Biochemist: The target is the PDZ domain of bovine harmonin: DVRLLRVKKEGALDLALEGGVDSPIGKVVVSAVYEGGAAERHGGIVKGDEIMAINGKIVTDYTLAEAEAALQKAWNQGDWIDLVV

The starting antibody Fv, numbered sequentially along each chain, is: VH: EVQLVQSGAEVKKPGASVKVSCKASGYTFTDEEMSWVRQAPGQRLEWMGYIDPKSGGTKYNEKFTGRVTITRDTSASTAYMELSSLRSEDTAVYYCARRNLDYRENLPGVLDYWGQGTLVTVSS VL: DIQMTQSPSSLSASVGDRVTITCRASQDILNLLNWYQQKPGKAPKLLLYYASNLQSGVPSRFSGSGSGTDYTLTISSLQPEDFATYFCQQFFSTPFTFGGGTKVEIK

This is the structural model for those sequences.
Amino acid sequence: DVRLLRVKKEGALDLALEGGVDSPIGKVVVSAVYEGGAAERHGGIVKGDEIMAINGKIVTDYTLAEAEAALQKAWNQGDWIDLVV
Amino acid sequence: EVQLVQSGAEVKKPGASVKVSCKASGYTFTDEEMSWVRQAPGQRLEWMGYIDPKSGGTKYNEKFTGRVTITRDTSASTAYMELSSLRSEDTAVYYCARRNLDYRENLPGVLDYWGQGTLVTVSS
Amino acid sequence: DIQMTQSPSSLSASVGDRVTITCRASQDILNLLNWYQQKPGKAPKLLLYYASNLQSGVPSRFSGSGSGTDYTLTISSLQPEDFATYFCQQFFSTPFTFGGGTKVEIK
């Protein structure tokens, strides 16, 4: 079940990732949604969700490091980030 | 009933600006993002940008960068789109459209209610 | 930008015909695709969203399918009020882009 989620930039994102194509998981997944952050306030992102795209860039074949860099780059630009999960 | 009522047709010369209004009723204006979409005669629809009426934050199609400004007046439940430095290829019908409010999806790109359209003609 | 290519650009059909319209995206859009109907002089009307979900008030003869880059709108039994132009639109990423449209005409 694929969803486009728009996370408004207020404070820190506070979203942790794990996995990546370079791991036994083989995909990029949410490992934690920390209290008080923008991801928690959105409410549509939960632990275990696969991250499929960040600001329209498909990340399903990314290593964890590449996905984390993409997320940080997206967070540093504009008023929102768009995640497909 | 949700209604989006737009301002009337405009005739402009190249180089001028146009500001189209879109008055919303039948829902809480600040709850839903508003997009602007245009359609030149015989051409496909073209998304121009949207505004979050609560914050005033915007996102624009980069094709229009520097020429389009989307604003709103929350007390009047009205969104505005201003296009500057008009050219003949800007002749089109301009629509406001509200995102689908189905709360579970949070889907800004799904447009379920549209204004009646505003014809802007740019001719010298 | 994600390009949306519709085919055919126009078709002629009779009342009762099964009509199929296709839309191809320049990249995987993960089912984040809508279909709209537009009659002359009117604003578009949302028919289907998220590739296959029927908008409230839209007749069940309209259906959508597809995944990845290839999507299909089907009208199972064409009615007189269905003669219009149909557009797909991706909402995977901004700018949200539309297909060129398919005009369905009476034969």

Structural biologist: Every structure and outcome here is a computed prediction, with no binding measurements behind it.

Biochemist: The first trial combines heavy-chain R104H with light-chain Y50T and F92Q. R104 grazes target R3, Y50 hydrogen-bonds to the target's V2 backbone, and F92 rests against target A53, G56, I58 and V84. How does the variant bind compared with the start?

Structural biologist: More weakly, by prediction, and its position is uncertain. Losing two aromatic contacts may hurt, but no single edit can be blamed.

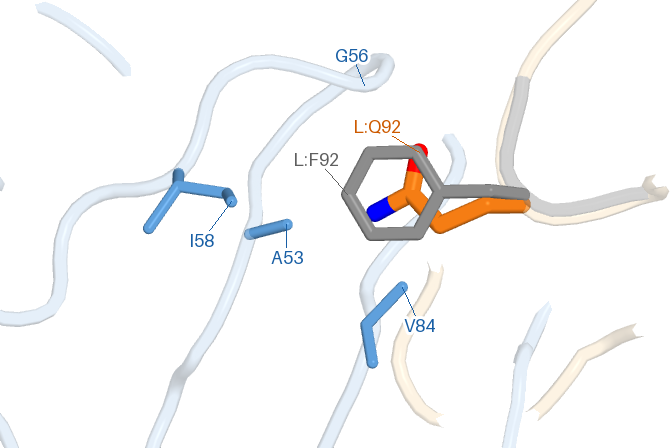
Light-chain F92Q overlaid on the earlier pose near target A53, G56, I58 and V84, with the old side chain gray, the new orange and target residues blue. These views use one predicted model apiece and draw its polar contacts as dashes; some don't hold up in repeat predictions, and the text doesn't count them.

Biochemist: Heavy-chain G57 skims target D79 and W80. Does G57E strengthen binding?

Structural biologist: No, predicted binding weakens. No reliable placement emerges, so the cause is unclear.

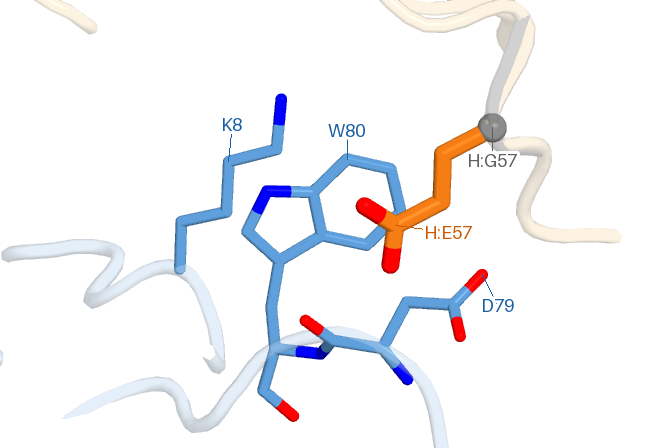
Heavy-chain G57E overlaid on the earlier pose near target K8, D79 and W80.

Biochemist: Can you tell me how binding shifts, if at all, with light-chain F92L alone, at the target's A53, G56, I58 and V84 patch?

Structural biologist: The prediction shifts downward, and docking becomes doubtful. In this starting arrangement, leucine may cover the patch less well than the ring.

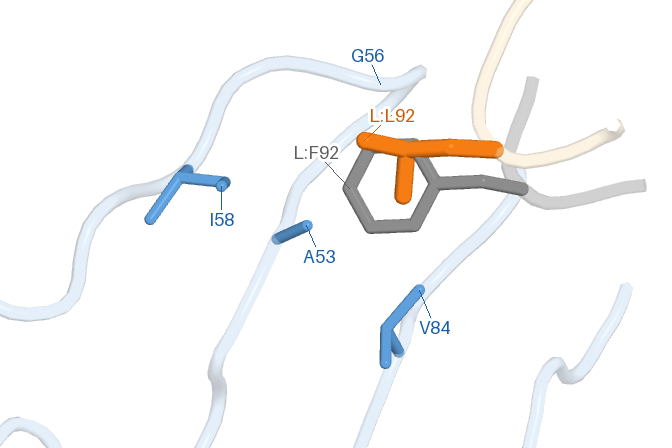
Light-chain F92L with target A53, G56, I58 and V84.

Biochemist: Light-chain S93 brushes target G56. Would S93D bind any differently?

Structural biologist: Yes, more weakly in the model, without a settled position. A charge may be costly beside this largely nonpolar patch.

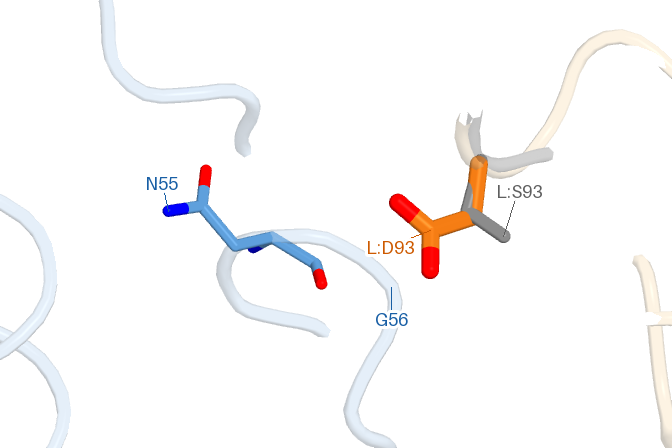
Light-chain S93D overlaid on the earlier pose near target N55 and G56.

Biochemist: Light-chain F96 just reaches target R6. Does binding rise after F96L?

Structural biologist: No, it is predicted to fall, with no dependable pose. So faint a contact hardly explains that. The starting design remains the current lead.

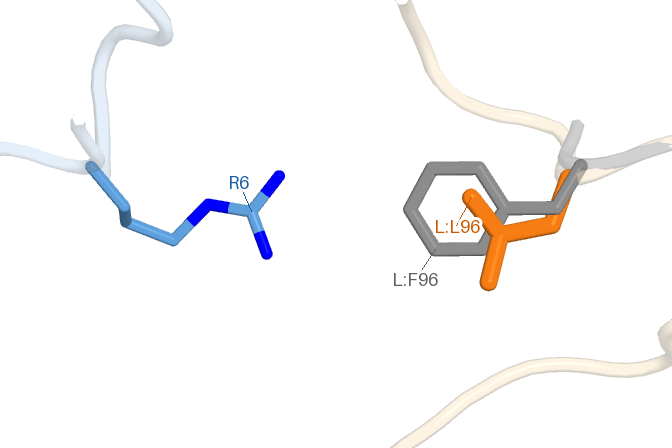
Light-chain F96L overlaid on the earlier pose near target R6.

Biochemist: Next come heavy-chain D52Q, T58Y and P108M. D52 forms a salt bridge with target K8, T58 grazes target D79 and W80, and P108 lies against target R6. Is affinity gained or lost?

Structural biologist: Predicted affinity is gained, making this the current lead. The pose shifts: Q52 gives up the salt bridge and meets W80, M108 reaches both L4 and R6, and Y58 holds no lasting contact. Light-chain L30 picks up target I58, while light-chain F92 leaves V84 and heavy-chain Y50 stops nestling against R6 and W80. Methionine's longer nonpolar reach may help, but the edits share the credit.

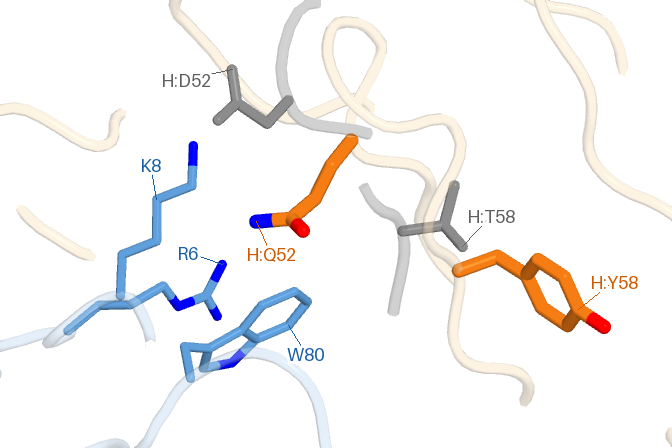
Heavy-chain D52Q and T58Y with target R6, K8 and W80.

Biochemist: Now take heavy-chain Y103L and M108L with light-chain F92W. Y103 leans on target H42 and hydrogen-bonds to its backbone, M108 touches target L4 and R6, and F92 covers target A53, G56 and I58. How does this compare with the current lead?

Structural biologist: Modelled binding is far weaker, and the antibody cannot be placed reliably. Leucine cannot replace tyrosine's side-chain hydrogen bond, and tryptophan may crowd its site, though these effects are inseparable here.

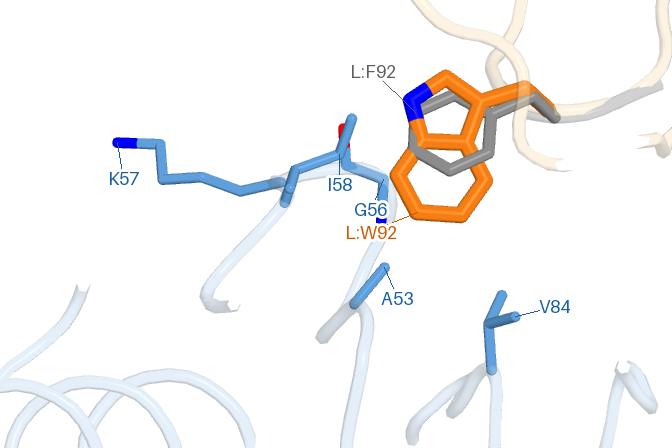
Light-chain F92W overlaid on the earlier pose near target A53, G56, I58 and V84.

Biochemist: Light-chain L32 sits against target L4 and V84. Does L32V bring stronger binding?

Structural biologist: No, predicted binding weakens sharply and the pose becomes uncertain. Valine is also hydrophobic, but probably too short to reach these strand residues.

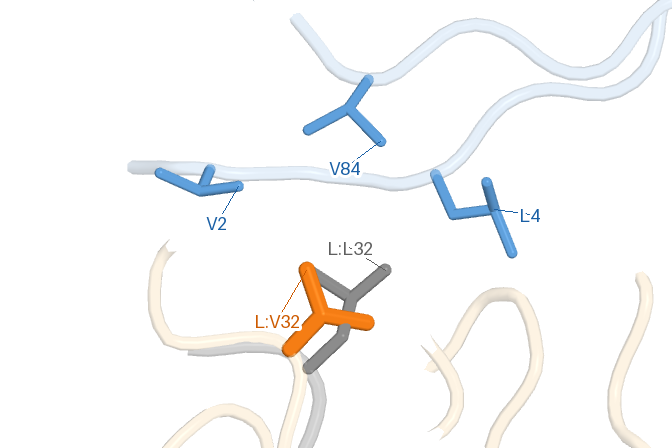
Light-chain L32V with target V2, L4 and V84.

Biochemist: In the current lead, heavy-chain G57 has no consistent target contact. How does binding shift, if at all, with G57E now?

Structural biologist: Upward, in the prediction, so the edit is kept. E57 lies against target W80, despite the nearby negative charge of D79. Presumably the shifted pose lets its methylene groups meet the ring, which would explain why the same edit fares differently in the starting design.

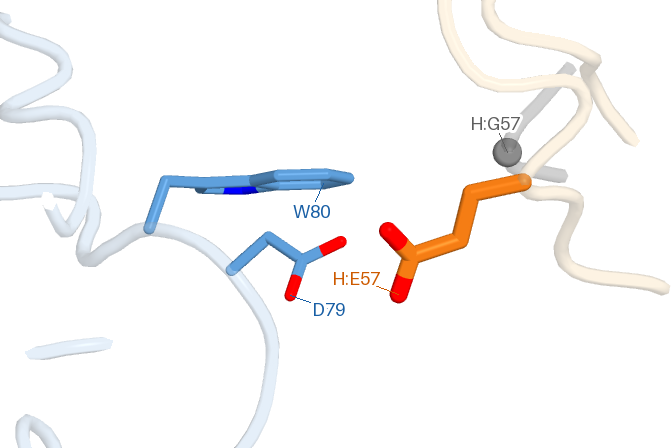
Heavy-chain G57E with target D79 and W80.

Biochemist: Light-chain F91 contacts target L4. Would F91Y change binding?

Structural biologist: Yes, it is expected to be much weaker, with no trustworthy placement. The added hydroxyl may lack room or a polar partner there.

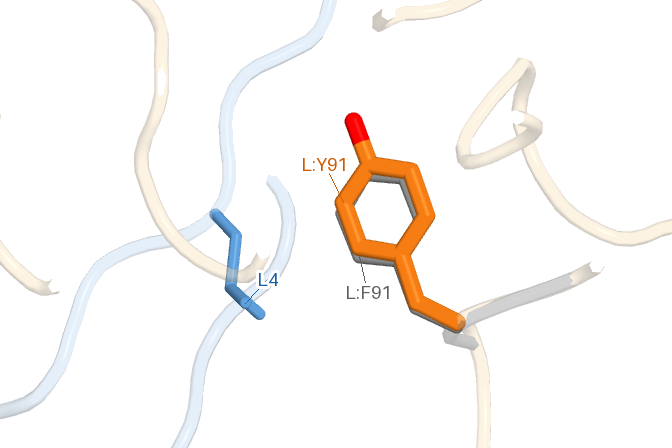
Light-chain F91Y overlaid on the earlier pose near target L4.

Biochemist: Light-chain D28 touches target I58. Does binding rise after D28E?

Structural biologist: No, the prediction stays about flat, so D28 remains. E28 still touches I58, and heavy-chain Y50 regains contact with W80. The site seems to accept either length of acid.

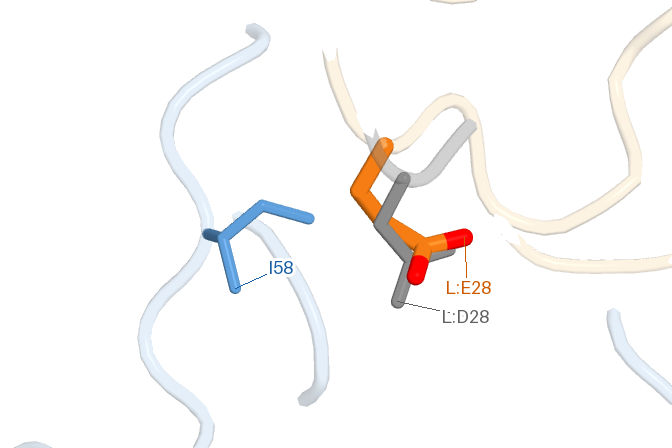
Light-chain D28E with target I58.

Biochemist: Light-chain F92 still covers target A53, G56 and I58. Does F92L gain or lose affinity in this background?

Structural biologist: It gains predicted affinity and joins the current lead. L92 keeps G56 and I58 but releases A53; light-chain S93 settles against G56, and light-chain L32 loses L4. With the ring already off V84 since the pose shifted, a smaller hydrophobe may let this loop sit closer, a benefit not seen in the starting design.

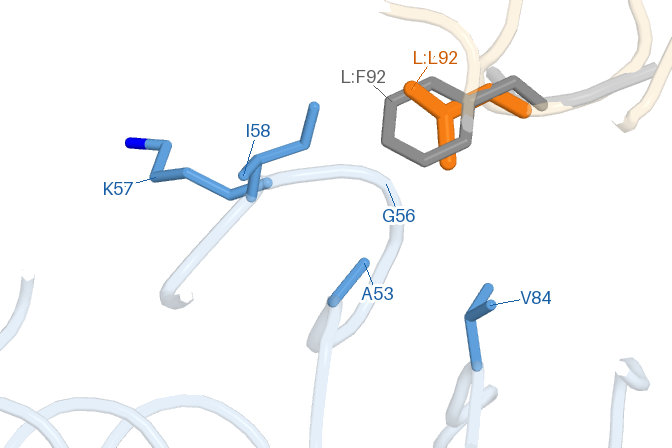
Light-chain F92L with target A53, G56, I58 and V84.

Biochemist: Light-chain F91 now only skims target L4. How does F91D bind compared with the current lead?

Structural biologist: Far more weakly, by prediction, with its position unresolved. Since tyrosine also fares badly, this site seems to need a wholly nonpolar side chain, perhaps to support the antibody's own loops.

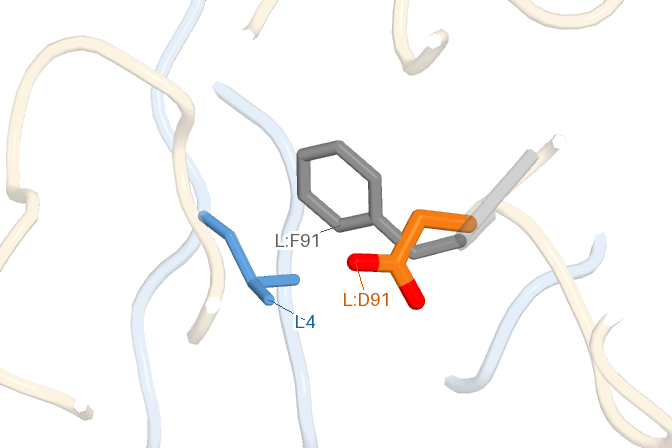
Light-chain F91D overlaid on the earlier pose near target L4.

Biochemist: Consider heavy-chain R99T with light-chain L30N and Y50M. R99 is near the like charge of target R6, L30 contacts target M52, I58 and V84, and Y50 brushes target V2, R3 and L4. Does stronger binding result?

Structural biologist: No, computed binding weakens greatly, and no convincing pose remains. Polar asparagine seems ill suited to that hydrophobic patch, but the other edits could contribute.

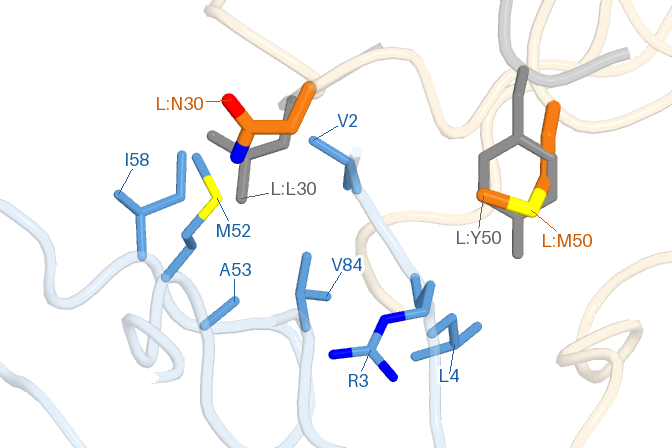
Light-chain L30N and Y50M with target V2, R3, L4, M52, I58 and V84.

Biochemist: How does binding shift, if at all, with heavy-chain R99I alone, at that position near target R6?

Structural biologist: Steeply downward in the model. I99 makes no sustained target contact, while heavy-chain Y50 now touches and hydrogen-bonds to R6. The contacts don't explain the loss. Arginine might help shape its own loop, outweighing any repulsion.

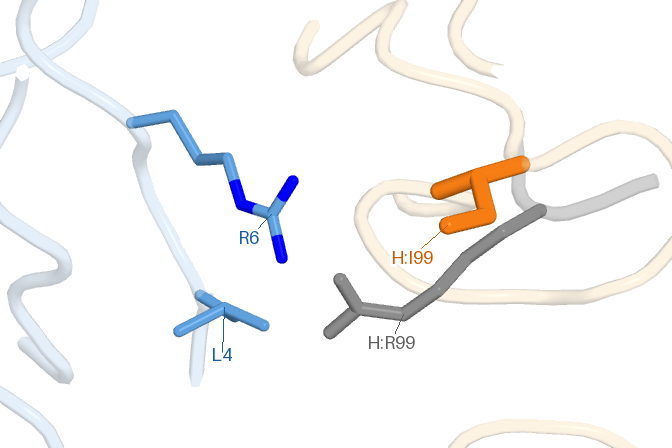
Heavy-chain R99I with target L4 and R6.

Biochemist: Take light-chain Q27E, L30F and L32F. Q27 grazes target I58, L30 meets target M52, I58 and V84, and L32 touches V84. Would binding differ?

Structural biologist: Yes, it is predicted to be far weaker, with docking in doubt. Two rings may overfill the space around V84, though the new charge cannot be ruled out.

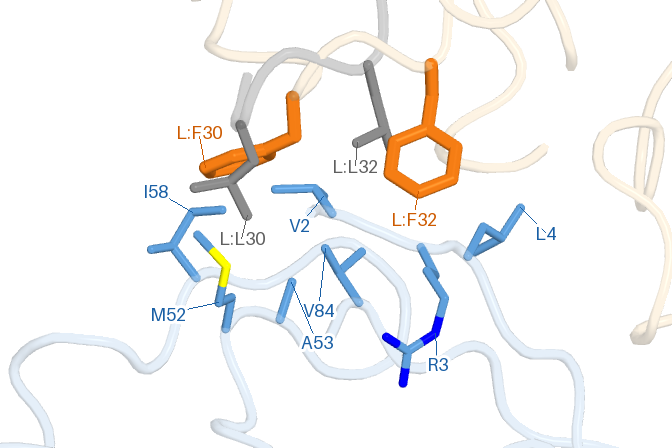
Light-chain Q27E's companion edits, L30F and L32F, with target L4, M52, I58 and V84.

Biochemist: Light-chain S93 rests against target G56. Does binding rise after S93A?

Structural biologist: No, predicted binding is essentially unchanged, so serine stays. Alanine keeps the G56 contact, suggesting that the hydroxyl is dispensable.

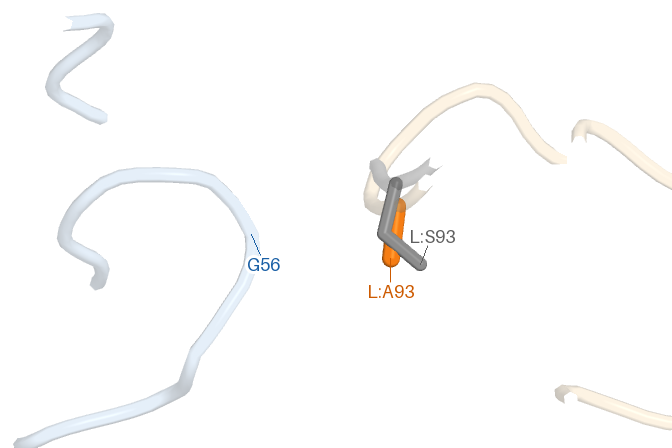
Light-chain S93A with target G56.

Biochemist: Which design is best overall?

Structural biologist: The one carrying heavy-chain D52Q, G57E, T58Y and P108M with light-chain F92L. Its predicted binding is far better than the start's, although confidence in the interface is only moderate.

Its sequence is: VH: EVQLVQSGAEVKKPGASVKVSCKASGYTFTDEEMSWVRQAPGQRLEWMGYIQPKSGEYKYNEKFTGRVTITRDTSASTAYMELSSLRSEDTAVYYCARRNLDYRENLMGVLDYWGQGTLVTVSS VL: DIQMTQSPSSLSASVGDRVTITCRASQDILNLLNWYQQKPGKAPKLLLYYASNLQSGVPSRFSGSGSGTDYTLTISSLQPEDFATYFCQQFLSTPFTFGGGTKVEIK

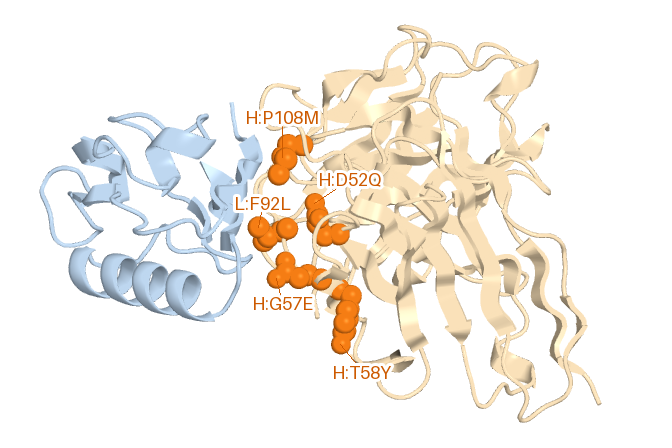
The whole final complex, with the target pale blue, the binder pale orange and side chains that differ from the start as orange spheres.

Biochemist: What does this target want from a binder?

Structural biologist: The predictions favor medium-sized hydrophobes over the target's M52, G56, I58 and V84 patch, supplied by light-chain L30, L32 and L92. Beside them, light-chain 93 suits a small neutral residue, 28 accepts either acid, and 91 prefers phenylalanine.

On the heavy chain, the favored design lays a long nonpolar M108 against target L4 and R6, pairs E33 with R6 in a salt bridge, rests E57 on W80, and hydrogen-bonds Y103 to the H42 backbone. Of those, only E57 is tested alone.

The predictions discourage shortening light-chain L32 or F96, adding polarity at light-chain 91 or an acid at 93, and removing heavy-chain R99 merely because it faces a like charge. They also make the surrounding design matter: heavy-chain G57E and light-chain F92L both hurt in the starting design, yet help once the pose has shifted.